# Reading a nanobody interface, one variant at a time

The target is a helix-turn-helix type 11 domain-containing protein from unclassified Candidatus Nanohaloarchaea, and the sequence used may be just one domain of it. The site is a largely helical surface formed by stretches near both ends of the chain. The binder is a 122-residue nanobody with three binding loops, CDR1, CDR2 and CDR3.

Target sequence: MNQILNPTIEKIMDVLLDHPNVGYSKKELAEAAGISRSALYNSWETLEENKIVREKKKYGGTTLYRLNPDSDLVNHLGKIIDSEITAEKKEIEA

Starting binder: QVQLAESGGGLVQAGGSLRLSCAASGRRSRLDAMGWFRQAPGKERDFVAGIVTFFGNEYYADSVKGRFTITRDNYKNTLYLQMDSLKPEDTAVYYCKGLSLSLRSLRLSEVWGQGTLVTVSS

The predicted pose of the binder on its target:
Amino acid sequence: MNQILNPTIEKIMDVLLDHPNVGYSKKELAEAAGISRSALYNSWETLEENKIVREKKKYGGTTLYRLNPDSDLVNHLGKIIDSEITAEKKEIEA
Amino acid sequence: QVQLAESGGGLVQAGGSLRLSCAASGRRSRLDAMGWFRQAPGKERDFVAGIVTFFGNEYYADSVKGRFTITRDNYKNTLYLQMDSLKPEDTAVYYCKGLSLSLRSLRLSEVWGQGTLVTVSS
């Protein structure tokens, strides 16, 4: 995580994780993350290499991207959260 | 900093239904999971139901399975609890909880609402 995470990647991931089913153009993702388009484009290879994003849909030459639910990285984050909720549930049922 | 506000509590007869809402507000906070807890007078706060944002996994206490349904509207950032077939034993203050995962530290932090009272009369 720390090797790929910088302030720009963190802002992009915050948007994607908060709205996991939403598709964004690159312009829309930059706007939602509060970063420049240049900063987004400079980060795009890292997002793809770590399989954080995937194509959701195409509209008239525009590609929309979403959080990739099959990413090993995203699945790891989800397991941390699942473990906490499972522990909370087991405290009352044990 | 995220703030949670519950609503929808009230008095209902046994066998009835209520829908609780929890609105999340505040800046720069991502909620990776949300859930409902309840506390009856003189008892510990107990887990009721939980939902994970990006997988949508739902968890229920055995005592409410089949009667309660948790849902989240990601666009409105609002959590709901549909409570059907209510029993007097469901009487409690119901609290909304949010969990945030730090991407840097991988630590979870939590936030709680102030609660909404549900009373189920026989």

Every structure and outcome here is computed, and none is measured. Numbering runs sequentially along each chain, without an antibody scheme. All mutations are in the binder, and each variant is built on and compared with the incumbent, the best design so far.

## 1. Positions 53, 54 and 55

Q: CDR2 takes valine in place of Thr53, isoleucine in place of Phe54 and tryptophan in place of Phe55. Is predicted binding stronger or weaker?

A: Stronger, and this variant becomes the incumbent. Val53 rests on the target's Pro20, which threonine only grazed. Ile54 keeps the target's Leu17 and finds Leu67, giving up the rest of phenylalanine's broad patch. Trp55 leaves the target's Val74 but extends from Asn75 and Gly78 to Lys79 and Asp82. In the framework, binder Arg72 gains a salt bridge to target Asp18. The loop may fit better overall, though no single mutation can take credit.

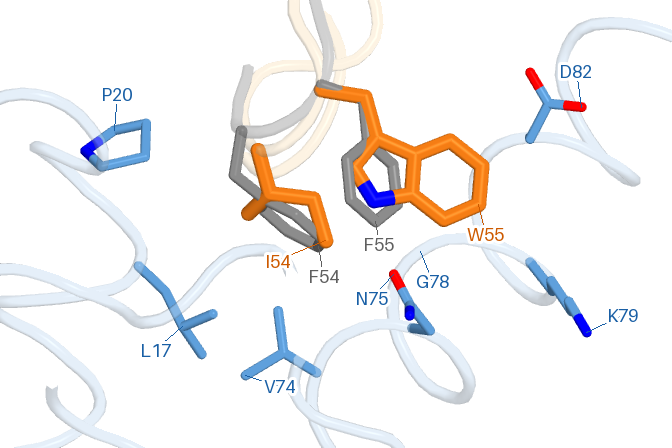
Isoleucine in place of Phe54 and tryptophan in place of Phe55, with old side chains gray, new ones orange and target residues, including Leu17, Asn75 and Asp82, blue. In every panel, a dashed line is a polar contact in that particular model; only those that persist from model to model count as bonds in the text.

## 2. Position 103

Q: Does tryptophan in place of Leu103, in CDR3, make the binder less effective in the prediction?

A: Yes, far less. Leucine sits against the target's hydrophobic Leu5, Met13, Leu17 and Leu77. Tryptophan keeps these, adds target Glu10 and hydrogen-bonds to Asp14, but binder Arg30 loses its salt bridge to Asp14 and binder Ile54 loses Leu17. The large double ring may unsettle its neighbors.

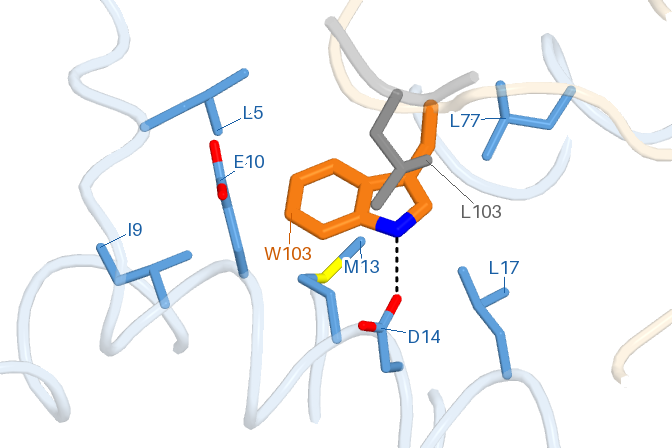
Tryptophan in place of Leu103, with target Leu5, Met13, Asp14, Leu17 and Leu77.

## 3. Position 103

Q: Is glycine in place of Leu103 predicted to improve on the incumbent?

A: No, it is a large step backward. The modelled placement is too uncertain to read contacts from. Glycine has no side chain to cover the hydrophobic patch and makes a loop more flexible, and either could matter.

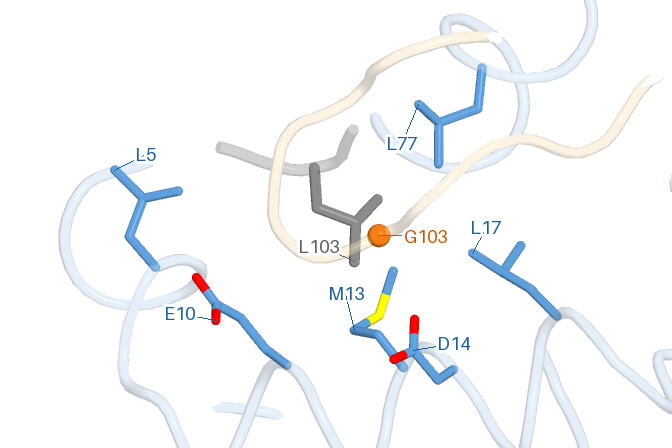
Glycine in place of Leu103, with target Leu5, Met13, Leu17 and Leu77.

## 4. Position 31

Q: Rank asparagine in place of Leu31, in CDR1, against the incumbent: which is predicted to bind more strongly?

A: Neither; they look equivalent, and the incumbent stays. Both side chains merely brush the target's Asp18, so the change in polarity probably has little to act on.

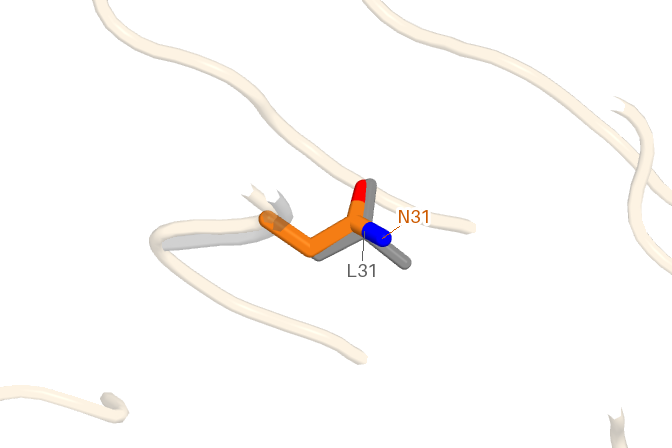
Asparagine in place of Leu31, with no target residue near enough to draw.

## 5. Position 100

Q: Pick the word for predicted binding with arginine in place of Ser100, in CDR3: stronger or weaker?

A: Stronger, and Arg100 is carried forward. Serine makes no lasting contact with the target, whereas the long, positively charged arginine forms a salt bridge with target Asp14. The gain plausibly comes from giving an idle position a partner of opposite charge.

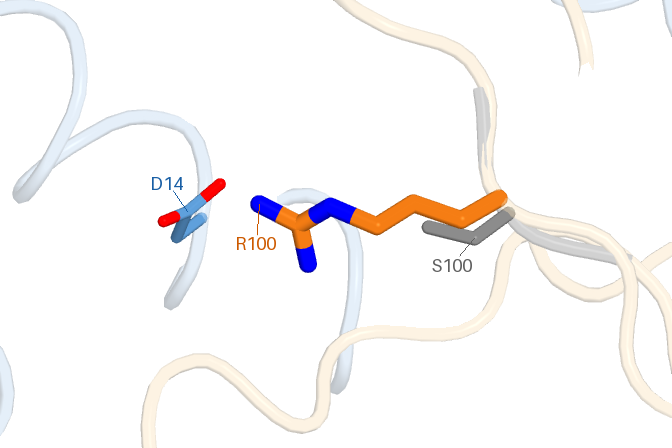
Arginine in place of Ser100, with target Asp14.

## 6. Positions 34, 99 and 108

Q: Take leucine in place of Met34 in CDR1, with tyrosine in place of Leu99 and phenylalanine in place of Leu108 in CDR3. Is the binder predicted to be less effective?

A: No, more effective, and all three mutations join the incumbent. Position 34 still only skims the target's Ile85. Both replaced leucines lay against target Glu84 alone. Tyr99 now also covers Ile85 and Glu88, hydrogen-bonding to the latter, while Phe108 adds Ile80 and Ile81. Broader coverage of this target helix may outweigh binder Leu101's lost contact with Leu77, but the individual contributions are unknown.

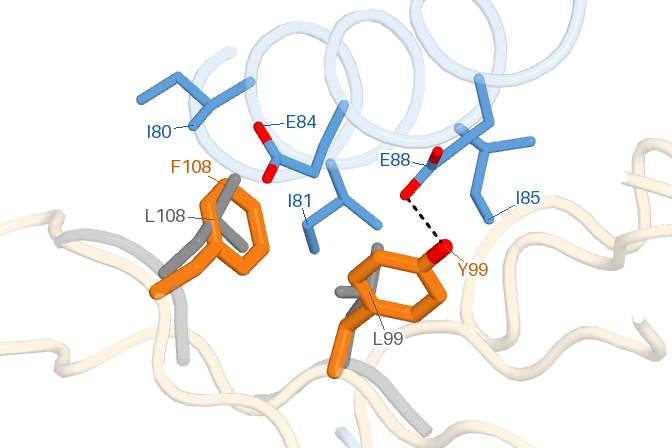
Tyrosine in place of Leu99 and phenylalanine in place of Leu108, with target Ile80, Ile81, Glu84, Ile85 and Glu88.

## 7. Positions 31, 34 and 55

Q: Are threonine in place of Leu31, serine in place of Leu34 and lysine in place of Trp55 together a predicted improvement?

A: No, a step backward. Thr31 gains a backbone hydrogen bond with target Asp18, while Ser34 has no stable contact. Lys55 hydrogen-bonds to the target's Asn75 and the backbone of Pro69, but forfeits tryptophan's packing on Asn75, Gly78, Lys79 and Asp82. The new polar links may not repay that lost surface, though the mutations are not separated.

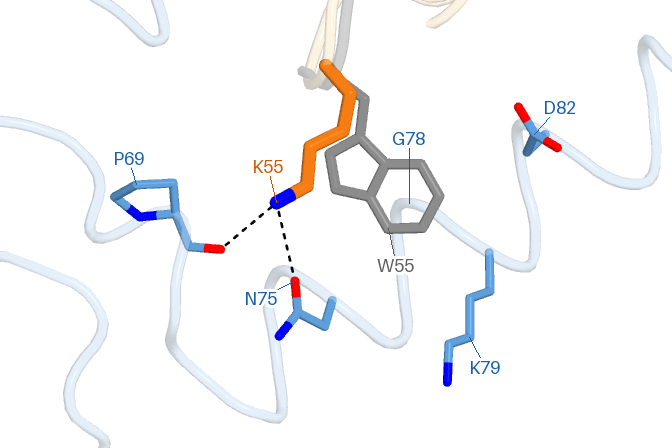
Lysine in place of Trp55, with target Pro69, Asn75, Gly78, Lys79 and Asp82.

## 8. Positions 28, 101 and 110

Q: CDR1 takes histidine in place of Arg28, and CDR3 takes lysine in place of Leu101 and asparagine in place of Glu110. Which is predicted to bind more strongly, variant or incumbent?

A: The incumbent, by far. His28 loses the salt bridge to target Asp14. Lys101 keeps target Ile80 but loses Ile81, and brings a charge to a hydrophobic surface. Asn110 removes a negative charge near the target's Glu84 and Glu88, but any relief is apparently outweighed.

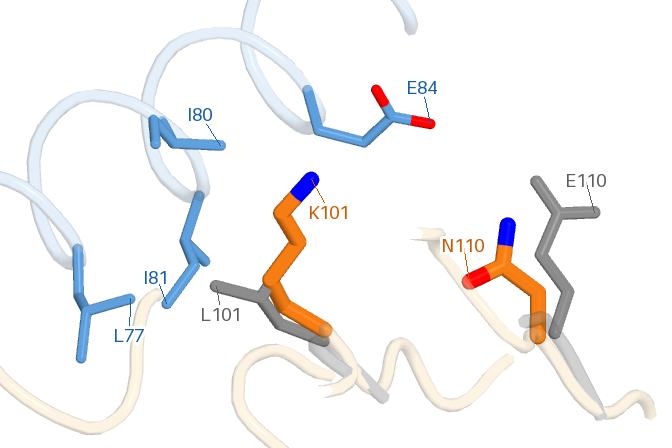
Lysine in place of Leu101 and asparagine in place of Glu110, with target Ile80, Ile81 and Glu84.

## 9. Position 30

Q: With asparagine in place of Arg30, in CDR1, is predicted binding stronger or weaker?

A: Weaker. Arginine lies along the target's Asp14, Leu17 and Asp18 and forms a salt bridge with Asp14. The shorter, neutral asparagine retains only Asp18, and binder Arg28 loses its own bridge too. Both length and charge seem useful here.

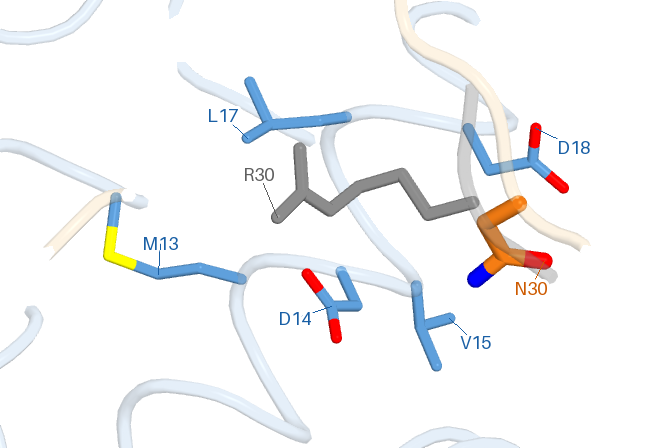
Asparagine in place of Arg30, with target Asp14, Leu17 and Asp18.

## 10. Positions 32, 57 and 59

Q: Put arginine in place of Asp32 in CDR1, with isoleucine in place of Asn57 and arginine in place of Tyr59 in CDR2. Is the binder predicted to be less effective?

A: Yes, less effective. Arg32 keeps target Ile81, reaches Leu17 and bridges to Asp14 and Asp18, while binder Arg30 loses its packing on Leu17 and Asp18. Position 57 stays marginal. Arg59 trades a hydrogen bond to target Asp82 for a salt bridge, keeping Ile85 but losing packing on Asp82 and Thr86. New salt bridges may not pay when they displace existing contacts.

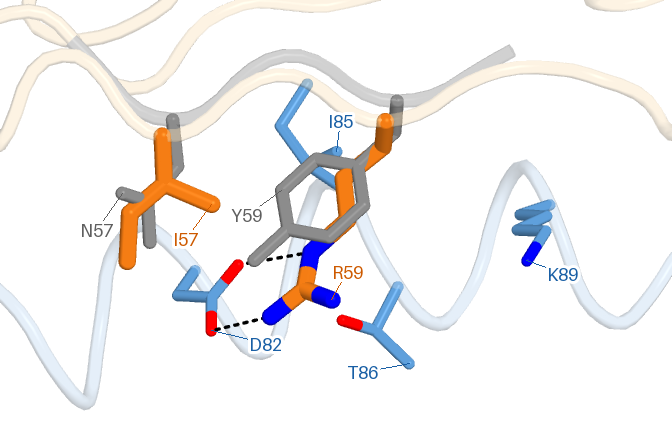
Arginine in place of Tyr59 and isoleucine in place of Asn57, with target Asp82, Ile85 and Thr86.

## 11. Positions 31, 34 and 106

Q: Do isoleucine in place of Leu31, aspartate in place of Leu34 and, in CDR3, glutamate in place of Leu106 make a predicted improvement?

A: No, a step backward. Ile31 remains peripheral, and Asp34 loses leucine's faint touch on target Ile85. Glu106 keeps target Ile80 and adds packing and a hydrogen bond with His76, while binder Arg28 loses its bridge to Asp14. Extra negative charge may suit this acidic site poorly. Position 34 also usually points into a nanobody's core, where aspartate could be disruptive.

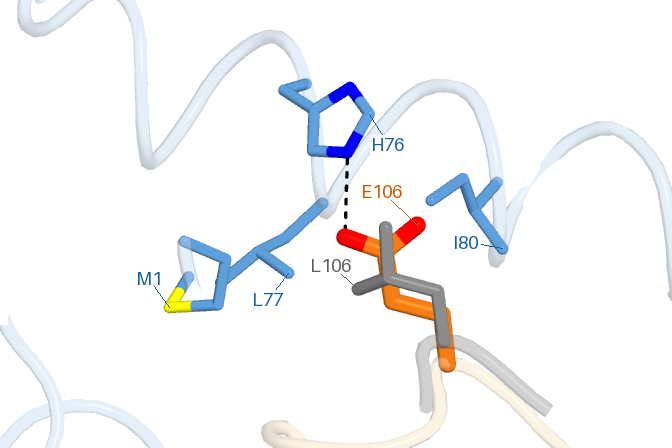
Glutamate in place of Leu106, with target His76 and Ile80.

## 12. Position 52

Q: Rank phenylalanine in place of Val52, in CDR2, against the incumbent: which has the stronger predicted binding?

A: The incumbent, by a wide margin. Valine nestles against the target's Ile81, Asp82 and Ile85. Phenylalanine loses Ile85, while binder Ile54 loses target Leu67 and Gly78, and binder Phe47 loses Glu88. The ring is probably too bulky for this spot.

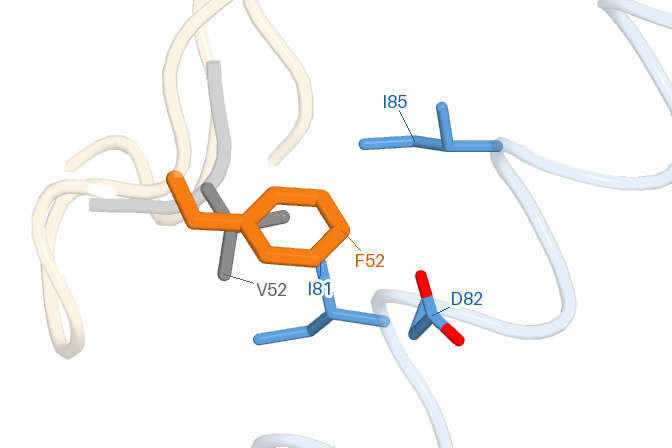
Phenylalanine in place of Val52, with target Ile81, Asp82 and Ile85.

## 13. Positions 34, 103 and 108

Q: With threonine in place of Leu34, tyrosine in place of Leu103 and tyrosine in place of Phe108, is predicted binding stronger or weaker?

A: Much weaker. Thr34 makes no lasting target contact. Tyr103 keeps leucine's hydrophobic partners, adds target Glu10 and hydrogen-bonds to Asp14. Tyr108 hydrogen-bonds to target Glu84 but leaves Ile80 and Ile81. That lost packing is a plausible cost, though this variant alone cannot assign blame.

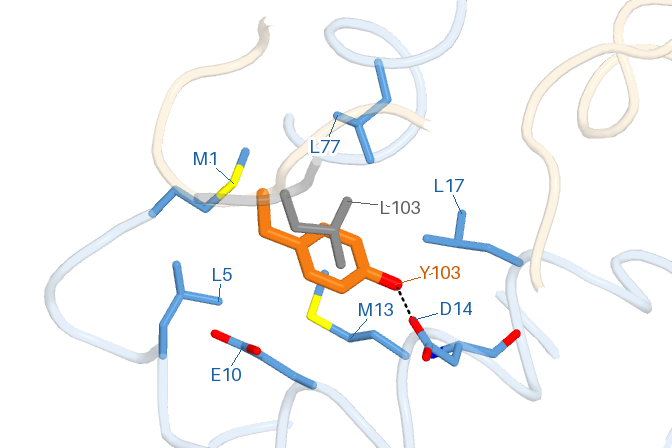
Tyrosine in place of Leu103, with target Leu5, Glu10, Met13, Asp14, Leu17 and Leu77.

## 14. Position 103

Q: Does tyrosine in place of Leu103, on its own, make the binder less effective in the prediction?

A: No, about equally effective, so Leu103 stays. Tyrosine gives up target Leu77, which binder Leu101 picks up, and gains Glu10 and hydrogen bonds to Asp14. The previous loss therefore seems to require Thr34, Tyr108 or both. The contacts do not fully explain why tyrosine is tolerated where tryptophan is not, though its smaller ring may help.

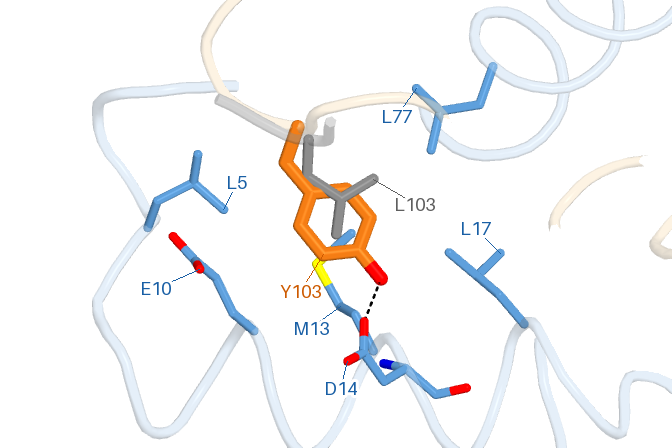
Tyrosine in place of Leu103, with target Glu10, Met13, Asp14 and Leu17.

## 15. Positions 101, 104 and 108

Q: CDR3 takes phenylalanine in place of Leu101, glycine in place of Arg104 and tryptophan in place of Phe108. Is this a predicted improvement?

A: No, a large step backward. Phe101 exchanges target Ile81 for Leu77, and Trp108 keeps the same partners. Gly104 loses the salt bridge to target Glu10, the packing on Leu5 and the backbone hydrogen bond with Asn2. Binder Leu103 also slips off Leu5 and Leu17. The loop may have lost an anchor, although the larger rings could contribute.

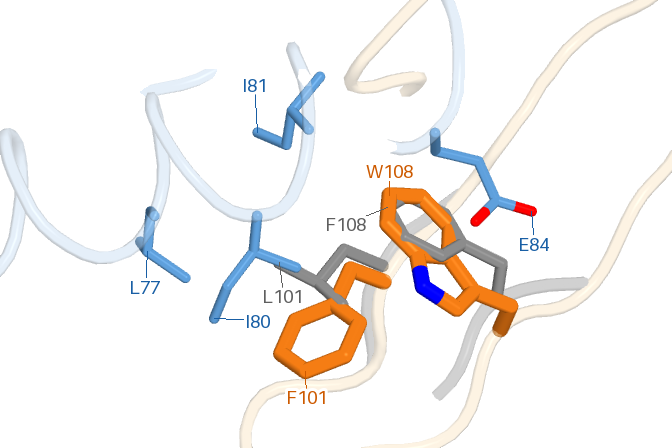
Tryptophan in place of Phe108 and phenylalanine in place of Leu101, with target Leu77, Ile80, Ile81 and Glu84.

## 16. Position 32

Q: Which is predicted to bind more strongly, the variant with methionine in place of Asp32 or the incumbent?

A: The incumbent, by far. Aspartate rests on the target's Ile81, whereas methionine reaches Leu17 and Leu77. That looks like a good hydrophobic match, but binder Arg30 loses packing on Leu17 and Asp18, and binder Val52 loses Ile81. Arg32 came with the same losses at Arg30, suggesting that long side chains here crowd the loop.

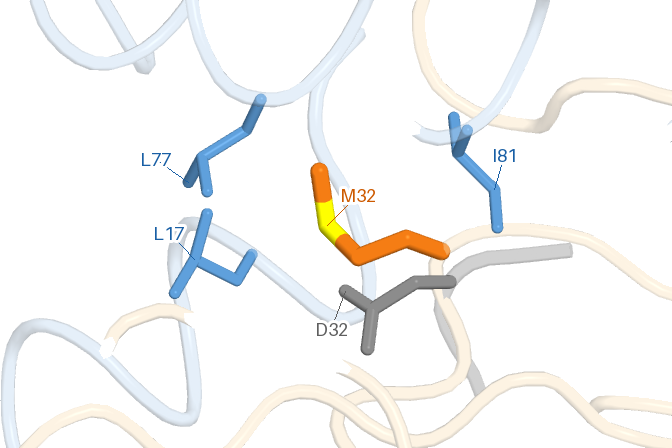
Methionine in place of Asp32, with target Leu17, Leu77 and Ile81.

## 17. Positions 28, 30 and 106

Q: With threonine in place of Arg28, glutamine in place of Arg30 and isoleucine in place of Leu106, is predicted binding stronger or weaker?

A: Much weaker. Ile106 still sits on target Ile80, but both CDR1 salt bridges to target Asp14 disappear. Thr28 has no stable contact, and Gln30 retains Asp14 and Asp18 without Leu17. The lost arginines are the likeliest cause, in keeping with the Asn30 result.

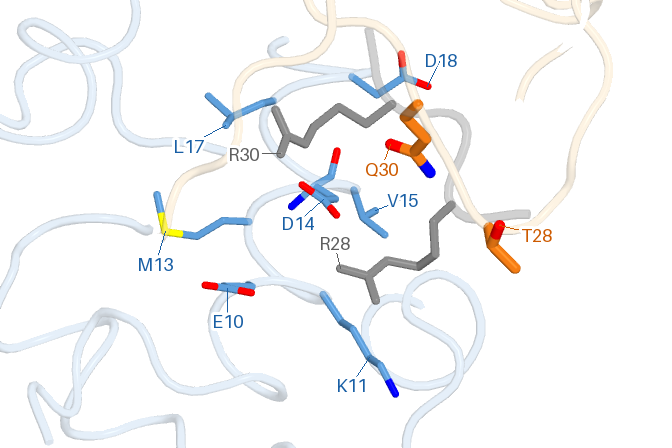
Glutamine in place of Arg30 and threonine in place of Arg28, with target Asp14, Leu17 and Asp18.

## The resulting design

The best design is variant 6, carrying Leu34, Val53, Ile54, Trp55, Tyr99, Arg100 and Phe108. It is predicted to bind far better than the starting design, and its interface is modelled with confidence.

Final binder: QVQLAESGGGLVQAGGSLRLSCAASGRRSRLDALGWFRQAPGKERDFVAGIVVIWGNEYYADSVKGRFTITRDNYKNTLYLQMDSLKPEDTAVYYCKGYRLSLRSLRFSEVWGQGTLVTVSS

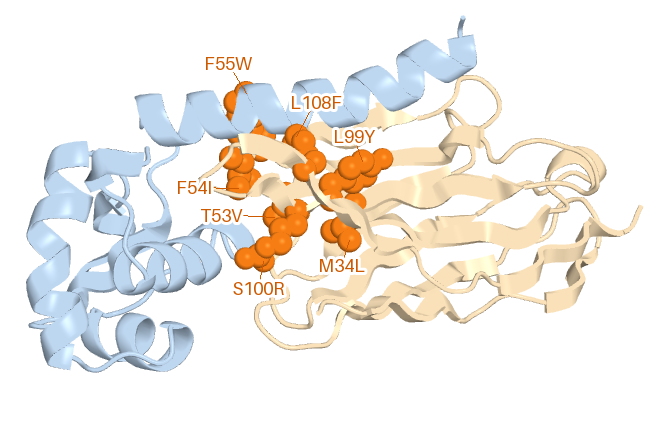
The final complex, with the target pale blue, the binder pale orange and side chains that differ from the start as orange spheres.

## What this target wants

The predictions favor positive side chains facing the target's acidic residues. Binder Arg28, Arg30 and Arg100 meet Asp14, Arg104 meets Glu10, Arg72 meets Asp18 and Lys97 meets Glu88. The evidence is most direct for Arg30 and Arg100, each tested alone.

On the hydrophobic surface, they favor matched size. Binder position 103 takes leucine or tyrosine against the target's Leu5, Met13 and Leu17, and position 52 prefers compact valine beside Ile81 and Ile85. Binder Leu101, Leu106 and Phe108 cover target Ile80, with Tyr99 and Tyr59 farther along that helix. In CDR2, Val53, Ile54 and Trp55 are supported as a group.

The predictions argue against tryptophan or glycine at binder position 103, a bulky ring at 52, long side chains at 32 and removing the CDR1 arginines. Polar residues at 34 are suspect, though never tested alone. A new hydrogen bond or salt bridge is not enough to make a variant better, especially when established packing is lost along the way.